Sequence changes in a minibinder against an AtuA-like protein

The target is the AtuA-like ferredoxin-fold domain-containing protein from Emticicia.

Target sequence: MKLYDIAHSRAGDKGNISTLSLIPYNKSDYGMLCEKITVEKMKKHFAGIIEGEIIRYEMPNISSLLFVCHDALAGGVTTSLRIDTHGKALSYKLLEMEF

Starting binder sequence: EEEEEEEEEEELLEEASEKFIRVMARAFRRSLPGMTEDEAEAIAETVLELLLEAAEETESSYVYMKDQAGNPAEVILNIDEFEELIELFEEAEQ

The two are predicted to dock like this:
């Protein structure tokens, strides 16, 4: 099962920091995402792309996960003032994850 | 008239967004020790987008967060600041 089957994602960046949200289409899937989409799984999935730390924040009141990622090679090409195409690429890669 | 109104509306939304990001980033830095300014701003921008998408379905005026160790970290907007931001968004849409 791919993440894009049950969730969507938005990406952002600021300097060398990329953010990746993970939002289930159905709120009842939030708990499963919290259990399965761990920082360790993220590091493995983005090996070679995200070189720095990955910190996960859980936002249960809006049923979302947020990953703050440092030193993302693909996402490190910042487009200073807008939701960039590099951030969009990272969110698409996240959604391709088997879980 | 309609194009001018749309341009004014977009400017108001941009101003409200910038204020939201500043308020949220300050709240994040208060609540999550060790967070850099760049981290707080990146998170705030993403959270703003999430809240705007969920606005029709959620009534939350705050973001509750936990770090990966499971320790509670909560970002609470000052209610007056949040109401000001909502008013700005409502004015921009009128």
């Amino acid at each position: 099962m791919k993440l894009y089957d049950i969730a969507h994602s938005r990406a952002g960046d600021k300097g060398n920091i990329s953010t990746l949200s993970l939002i289930p289409y159905n709120k009842s899937d939030y708990g499963m995402l919290c259990e399965k989409i761990t920082v360790e799984k993220m590091k493995k999935h983005f090996a070679g792309i995200i070189e720095g730390e990955i910190i996960r924040y859980e936002m249960p009141n809006i049923s979302s996960l947020l990953f703050v990622c440092h030193d993302a090679l693909a996402g490190g090409v910042t487009t200073s003032l807008r939701i960039d195409t590099h951030g969009k690429a990272l969110s698409y890669k996240l959604l391709e994850m088997e879980f | 008239e309609e194009e001018e109104e749309e341009e004014e509306e977009e400017e108001l939304l941009e101003e409200a967004s910038e204020k939201f990001i500043r308020v949220m980033a300050r709240a994040f830095r208060r609540s999550l020790p060790g967070m850099t300014e760049d981290e707080a701003e990146a998170i705030a921008e993403t959270v703003l987008e999430l809240l705007l998408e969920a606005a029709e379905e959620t009534e939350s005026s705050y973001v509750y967060m936990k770090d990966q160790a499971g320790n509670p970290a909560e970002v609470i907007l000052n209610i007056d600041e949040f109401e000001e931001l909502i008013e700005l968004f409502e004015e921009a849409e009128q």

All structures and effects on binding come from computed models of the complex, not from measurements.

Trial 1 changes binder Lys66 to Ile, and the design is predicted to bind far better. Both residues, in the binder's first strand, form a backbone hydrogen bond with target Glu58, but lysine lies against Glu58 whereas isoleucine rests on target Pro60. A branched hydrocarbon probably suits the nonpolar proline ring, and new contacts from binder Met35 and Ile43 to target Tyr57 may contribute. This design becomes the template, the best design so far, on which changes are made until a better one replaces it.

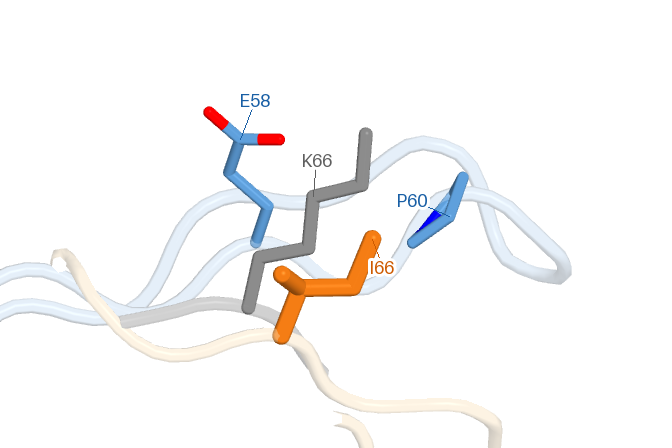
Binder Lys66 to Ile beside target Glu58 and Pro60, with the old side chain in gray, the new one in orange and target residues in blue. In every panel, a dashed line is a polar contact in that particular model; the text goes by what most predictions agree on, which may be fewer bonds.

In trial 2, binder Ile66 to Thr makes the modelled interaction much weaker. The backbone bond to target Glu58 survives, but the contact with target Pro60 goes, as does a hydrogen bond from binder Gln68 to the backbone of target Arg56. Threonine is also branched, yet seems too small or polar to stand in for isoleucine.

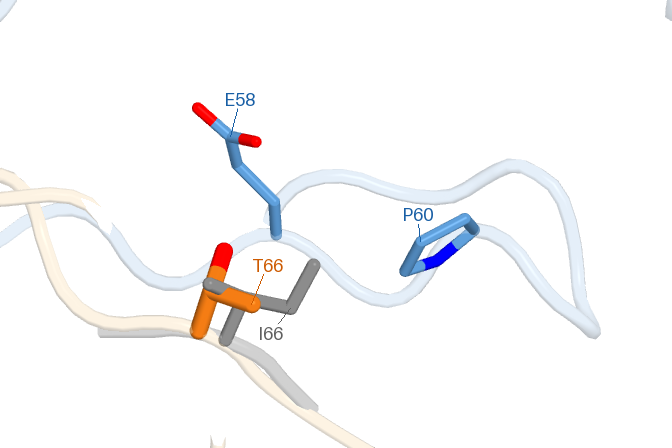
Binder Ile66 to Thr, with target Glu58 and Pro60.

Trial 3 combines binder Glu53 to Tyr with Ile66 to Asp and is predicted to bind far worse. Position 53, in the second helix, exchanges a salt bridge with target Arg10 for contact with target His8. Aspartate keeps the backbone bond at position 66 but loses target Pro60. Either loss could account for the result.

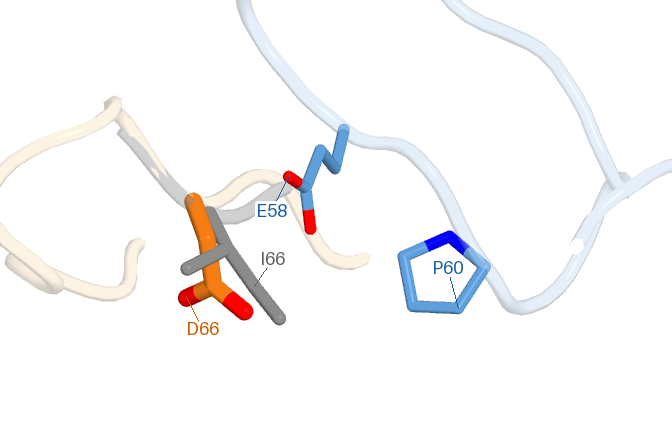
Binder Ile66 to Asp, with target Glu58 and Pro60.

The modelled interaction gets weaker in trial 4, which changes binder Glu49 to Gln and Val63 to Ser. The neutral glutamine gives up a salt bridge with target Arg10. In the strand, valine sits against target Met59, while serine only grazes target Asn61. A charge pair and a nonpolar contact disappear together, so their effects cannot be separated.

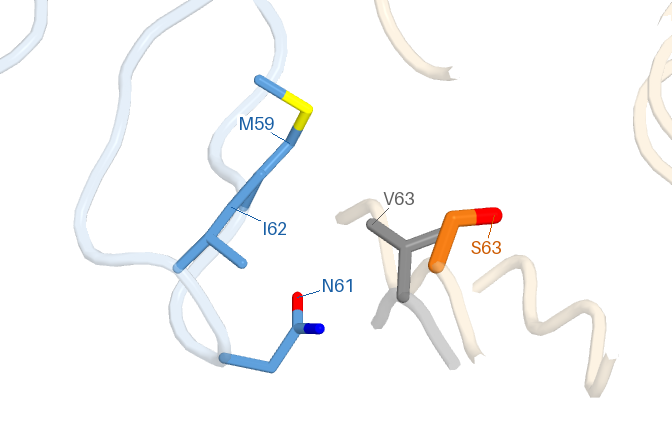
Binder Val63 to Ser near target Met59, Asn61 and Ile62.

With binder Glu53 to Gln and Val63 to Asn, trial 5 is predicted to bind worse. Glutamine still lies against target Arg10 but lacks the charge for a salt bridge. The polar asparagine merely brushes target Met59, Asn61 and Ile62, and is probably a poorer partner for methionine than valine is.

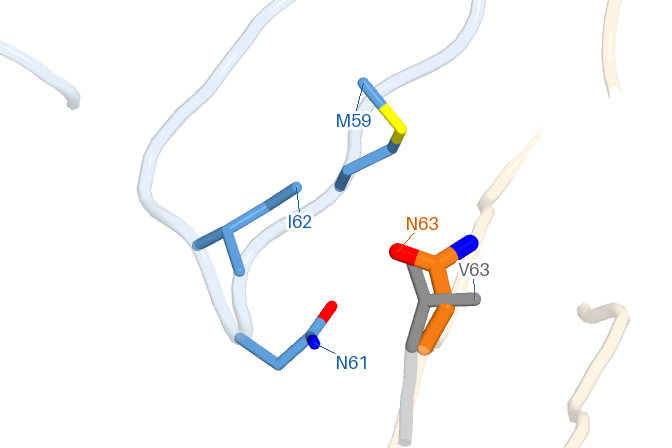
Binder Val63 to Asn near target Met59, Asn61 and Ile62.

Trial 6 changes binder Ile43 to Val and Gln68 to Leu, and the modelled interaction weakens sharply. From the second helix, isoleucine reaches target Tyr57, Leu66 and Val68; valine, one carbon smaller, retains only Leu66. In the loop after the strand, leucine stays on target Ile55 but cannot make glutamine's side-chain hydrogen bond to target Arg56. Both losses may matter.

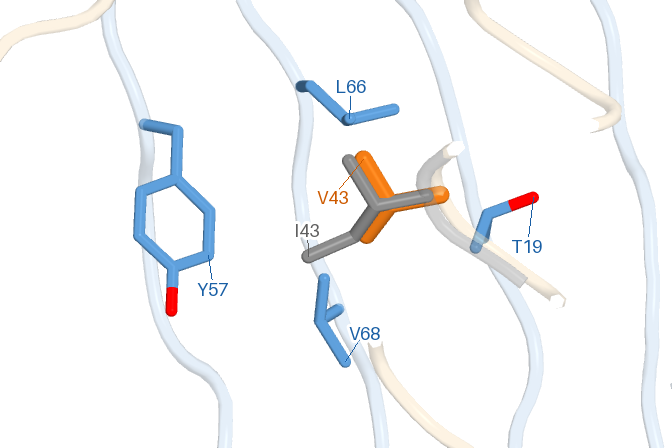
Binder Ile43 to Val among target Thr19, Tyr57, Leu66 and Val68.

Binder Met35 to Lys, in trial 7, gives a design predicted to bind much worse. This loop residue switches from packing against target Tyr57 to hydrogen bonding with it, and binder Ile43 loses the same tyrosine. The aromatic ring appears to be better served by nonpolar neighbours than by a charged one.

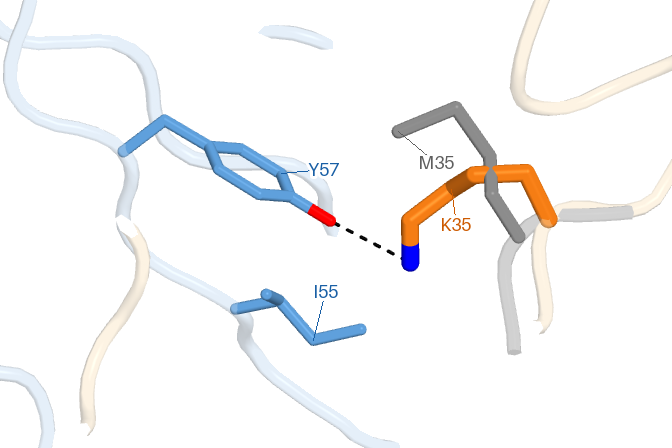
Binder Met35 to Lys beside target Ile55 and Tyr57.

In trial 8, binder Leu50 to Phe leaves the modelled interaction far weaker. Leucine, in the second helix, fits against target Ser21, Ile23 and Ile62. Phenylalanine keeps the isoleucines but loses the serine, and binder Glu53 packs less closely against target Arg10. Since both side chains are hydrophobic, the size and shape of the ring are the likely problem.

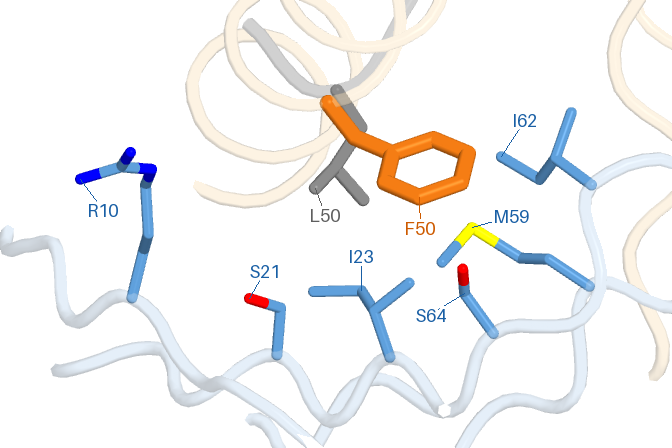
Binder Leu50 to Phe, with target Arg10, Ser21, Ile23, Met59, Ile62 and Ser64.

Trial 9 changes binder Ser60 to Arg, and predicted binding is about the same. The loop serine only skims target Asn61, and arginine finds no lasting partner, which suggests that the position contributes little. The template keeps serine.

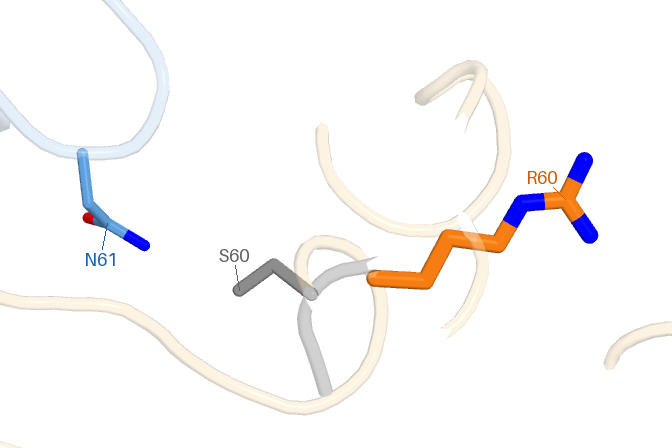
Binder Ser60 to Arg near target Asn61.

Trial 10 pairs binder Ile43 to Trp with Val63 to Asn and is predicted to bind far worse. The binder cannot be placed reliably on the target, so no new contacts explain the result. Tryptophan may be too bulky for isoleucine's place against target Tyr57, Leu66 and Val68, but the valine that meets target Met59 is also gone.

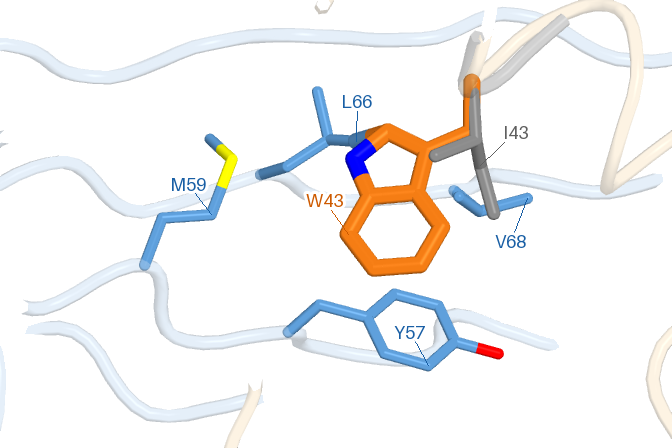
Binder Ile43 to Trp, with target Tyr57, Met59, Leu66 and Val68.

Changing binder Val63 to Glu and Met65 to Phe in trial 11 makes the modelled interaction much weaker. In the template, both strand residues touch target Met59, and the methionine also meets target Tyr57. The variant's position on the target is uncertain, so it is only a guess that a charge or a rigid ring disrupts this nonpolar patch.

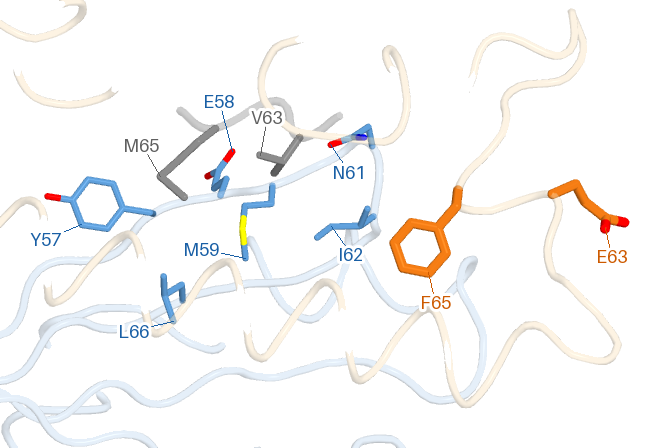
Binder Val63 to Glu and Met65 to Phe, laid onto the template's pose, with target Tyr57, Glu58, Met59, Asn61, Ile62 and Leu66.

In trial 12, binder Tyr62 to His leaves predicted binding essentially unchanged and is not carried forward. Tyrosine's packing against target Asn61 is lost, but the backbone hydrogen bond to that residue remains, suggesting that the packing adds little.

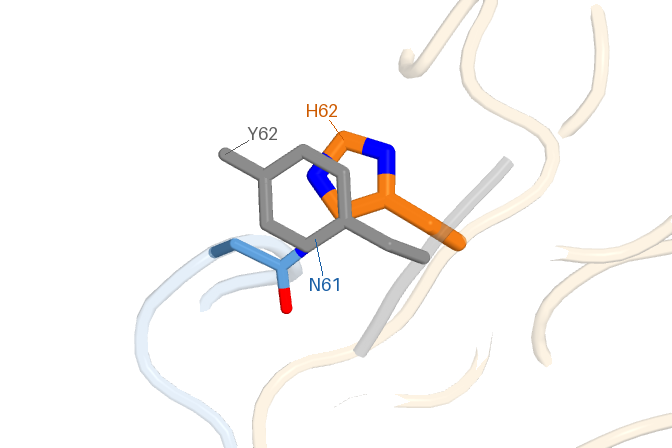
Binder Tyr62 to His beside target Asn61.

Trial 13 changes binder Val47 to Asn and Leu51 to Glu, both in the second helix, and the design is predicted to bind much worse. Position 47 stays in marginal contact with target Met59 and Leu66, while position 51 loses target Ile62. Binder Ile43 also parts from target Tyr57, and binder Leu50 from target Ser21. Polar groups probably fit poorly along this largely hydrophobic face, though neither change is tested alone.

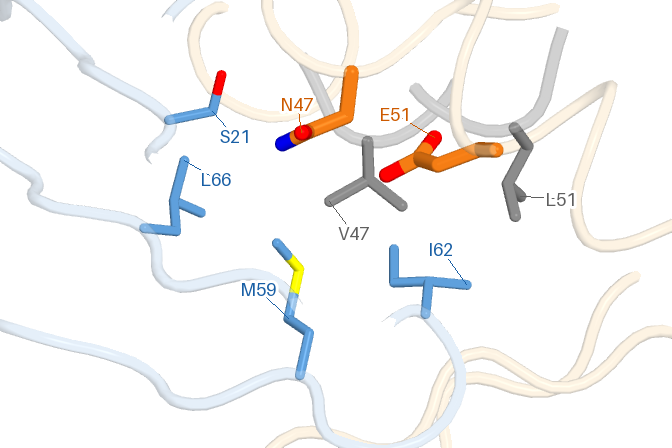
Binder Val47 to Asn and Leu51 to Glu, with target Ser21, Met59, Ile62 and Leu66.

With binder Tyr62 to Gln in trial 14, the modelled interaction holds roughly steady, and the template stays as it is. Like histidine, glutamine preserves the backbone bond to target Asn61 without the packing, so a ring appears unnecessary here.

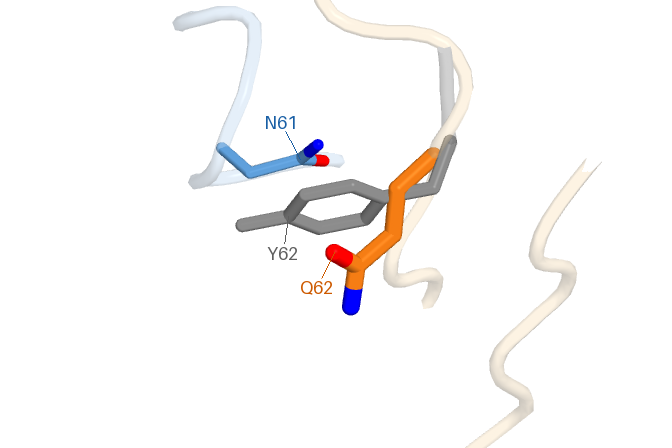
Binder Tyr62 to Gln beside target Asn61.

Trial 15, binder Ala42 to Trp together with Ile43 to Met, is predicted to bind far worse. In the template, alanine touches target Lys14, and isoleucine spans target Tyr57, Leu66 and Val68. Crowding along the helix is plausible, but the model offers no dependable arrangement of the complex from which to confirm it.

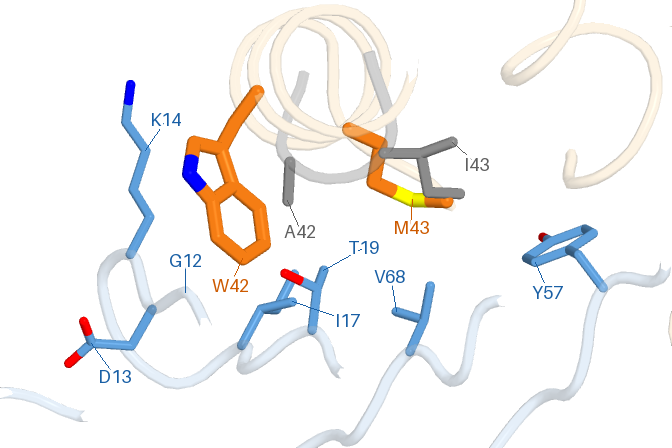
Binder Ala42 to Trp and Ile43 to Met, with target residues including Lys14, Ile17, Thr19, Tyr57 and Val68.

In trial 16, binder Tyr62 to Gly and Met65 to Ile make little difference to predicted binding, and neither is kept. Even glycine maintains the backbone bond to target Asn61. Isoleucine covers target Tyr57 and Met59 as methionine does, which suggests that position 65 accepts another aliphatic residue of similar size.

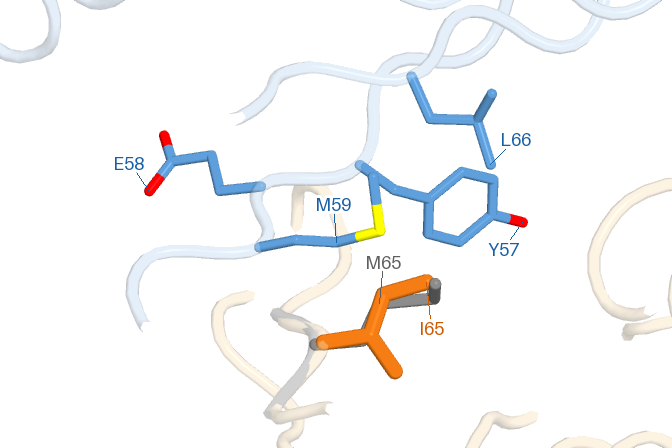
Binder Met65 to Ile near target Tyr57, Glu58, Met59 and Leu66.

Trial 17 changes binder Ala42 to Tyr, and the modelled interaction gets weaker. Tyrosine keeps alanine's contact with target Lys14 and adds target Gly12, Asp13 and Thr19. However, binder Leu32 and Met35 leave target Tyr57, which binder Phe28 now touches, and binder Glu39 loses its hydrogen bond to target His70. The large ring seems to gain its contacts at the expense of the surrounding fit.

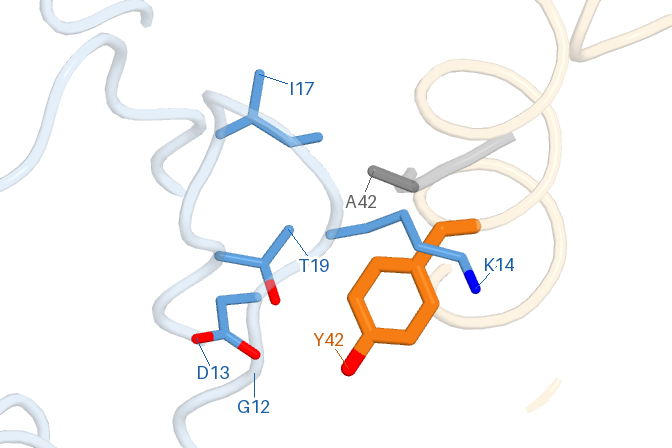
Binder Ala42 to Tyr among target Gly12, Asp13, Lys14, Ile17 and Thr19.

Trial 18 combines binder Thr46 to Ala with Tyr64 to Leu and is predicted to bind better. In the helix, alanine gives up a hydrogen bond to target Thr19 but stays against target Leu66. In the strand, leucine still meets target Pro60 and keeps the backbone bond to target Asn61, although it no longer packs against the asparagine. Binder Leu50 now reaches target Met59, perhaps because the helix settles differently. The contacts at the changed positions do not explain the gain, and neither change can be credited alone. Both enter the template.

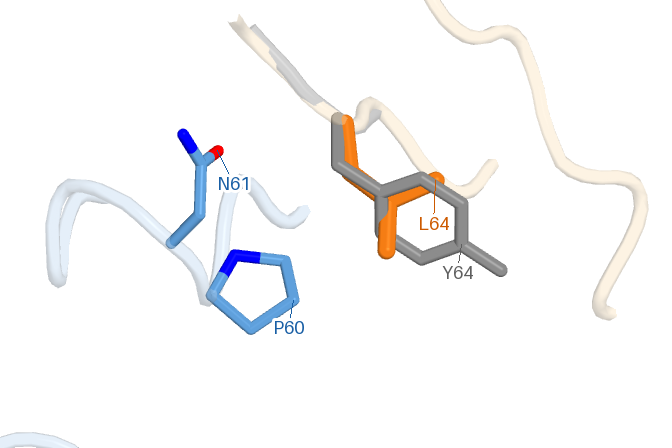
Binder Tyr64 to Leu beside target Pro60 and Asn61.

Trial 19 applies binder Ile66 to Thr to this new template, and the modelled interaction becomes far weaker. As in trial 2, the backbone bond to target Glu58 persists while the contact with target Pro60 is lost. Binder Met35 also leaves target Tyr57, and new contacts from binder Leu50 and Gln68 apparently do not compensate. The repeated result supports a role for nonpolar packing against the proline.

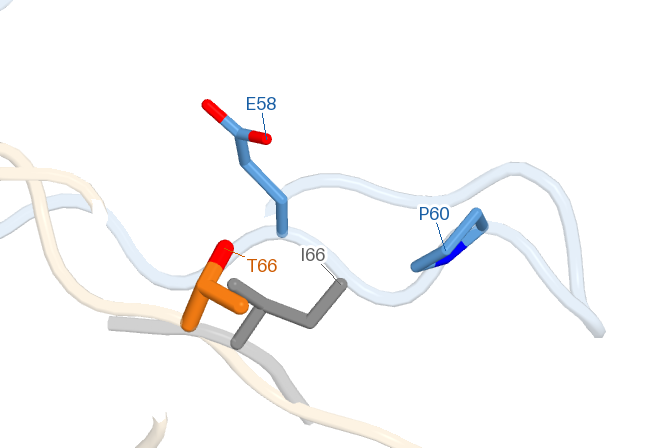
Binder Ile66 to Thr, shown with target Glu58 and Pro60.

The best design overall is that of trial 18. It carries Thr46 to Ala, Tyr64 to Leu and Lys66 to Ile, has a confidently modelled interface, and is predicted to bind far better than the starting binder.

Final binder sequence: EEEEEEEEEEELLEEASEKFIRVMARAFRRSLPGMTEDEAEAIAEAVLELLLEAAEETESSYVLMIDQAGNPAEVILNIDEFEELIELFEEAEQ

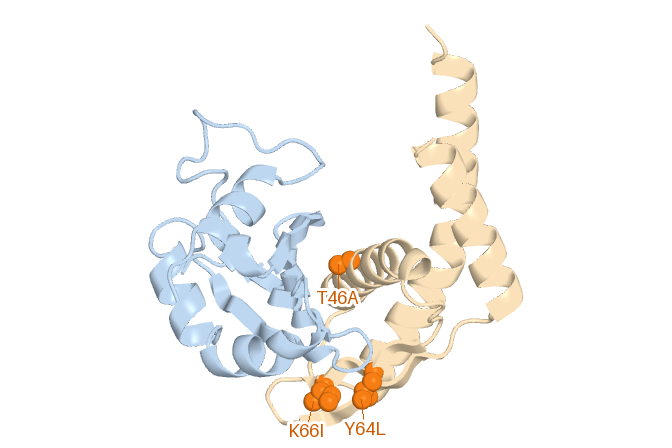
The whole final complex, with the target in pale blue, the binder in pale orange and the side chains that differ from the start as orange spheres.

Against this target, the predictions favor a binder strand that forms backbone hydrogen bonds to target Glu58 and Asn61 and covers target Tyr57, Met59 and Pro60 with aliphatic side chains. The clearest preference is for isoleucine at binder position 66, over lysine or threonine. Valine suits binder position 63, leucine is compatible with 64, and methionine or isoleucine serves at 65. Outside the strand, the predictions favor binder Met35 against target Tyr57, Leu50 against target Ile23 and Ile62, and a small residue at binder position 42, while alanine suffices at 46. Binder positions 60 and 62 tolerate the changes tried.

Paired changes give less certain support for keeping binder Ile43, Val47 and Leu51 on the hydrophobic face of the helix, acidic residues at binder positions 49 and 53 opposite target Arg10, and binder Gln68 for its hydrogen bond to target Arg56. The predictions disfavor polar or charged side chains at binder positions 35 and 66, and probably at 47, 51 and 63. They also disfavor large aromatic rings at binder positions 42 and 50, and possibly at 43, even where a ring adds contacts of its own.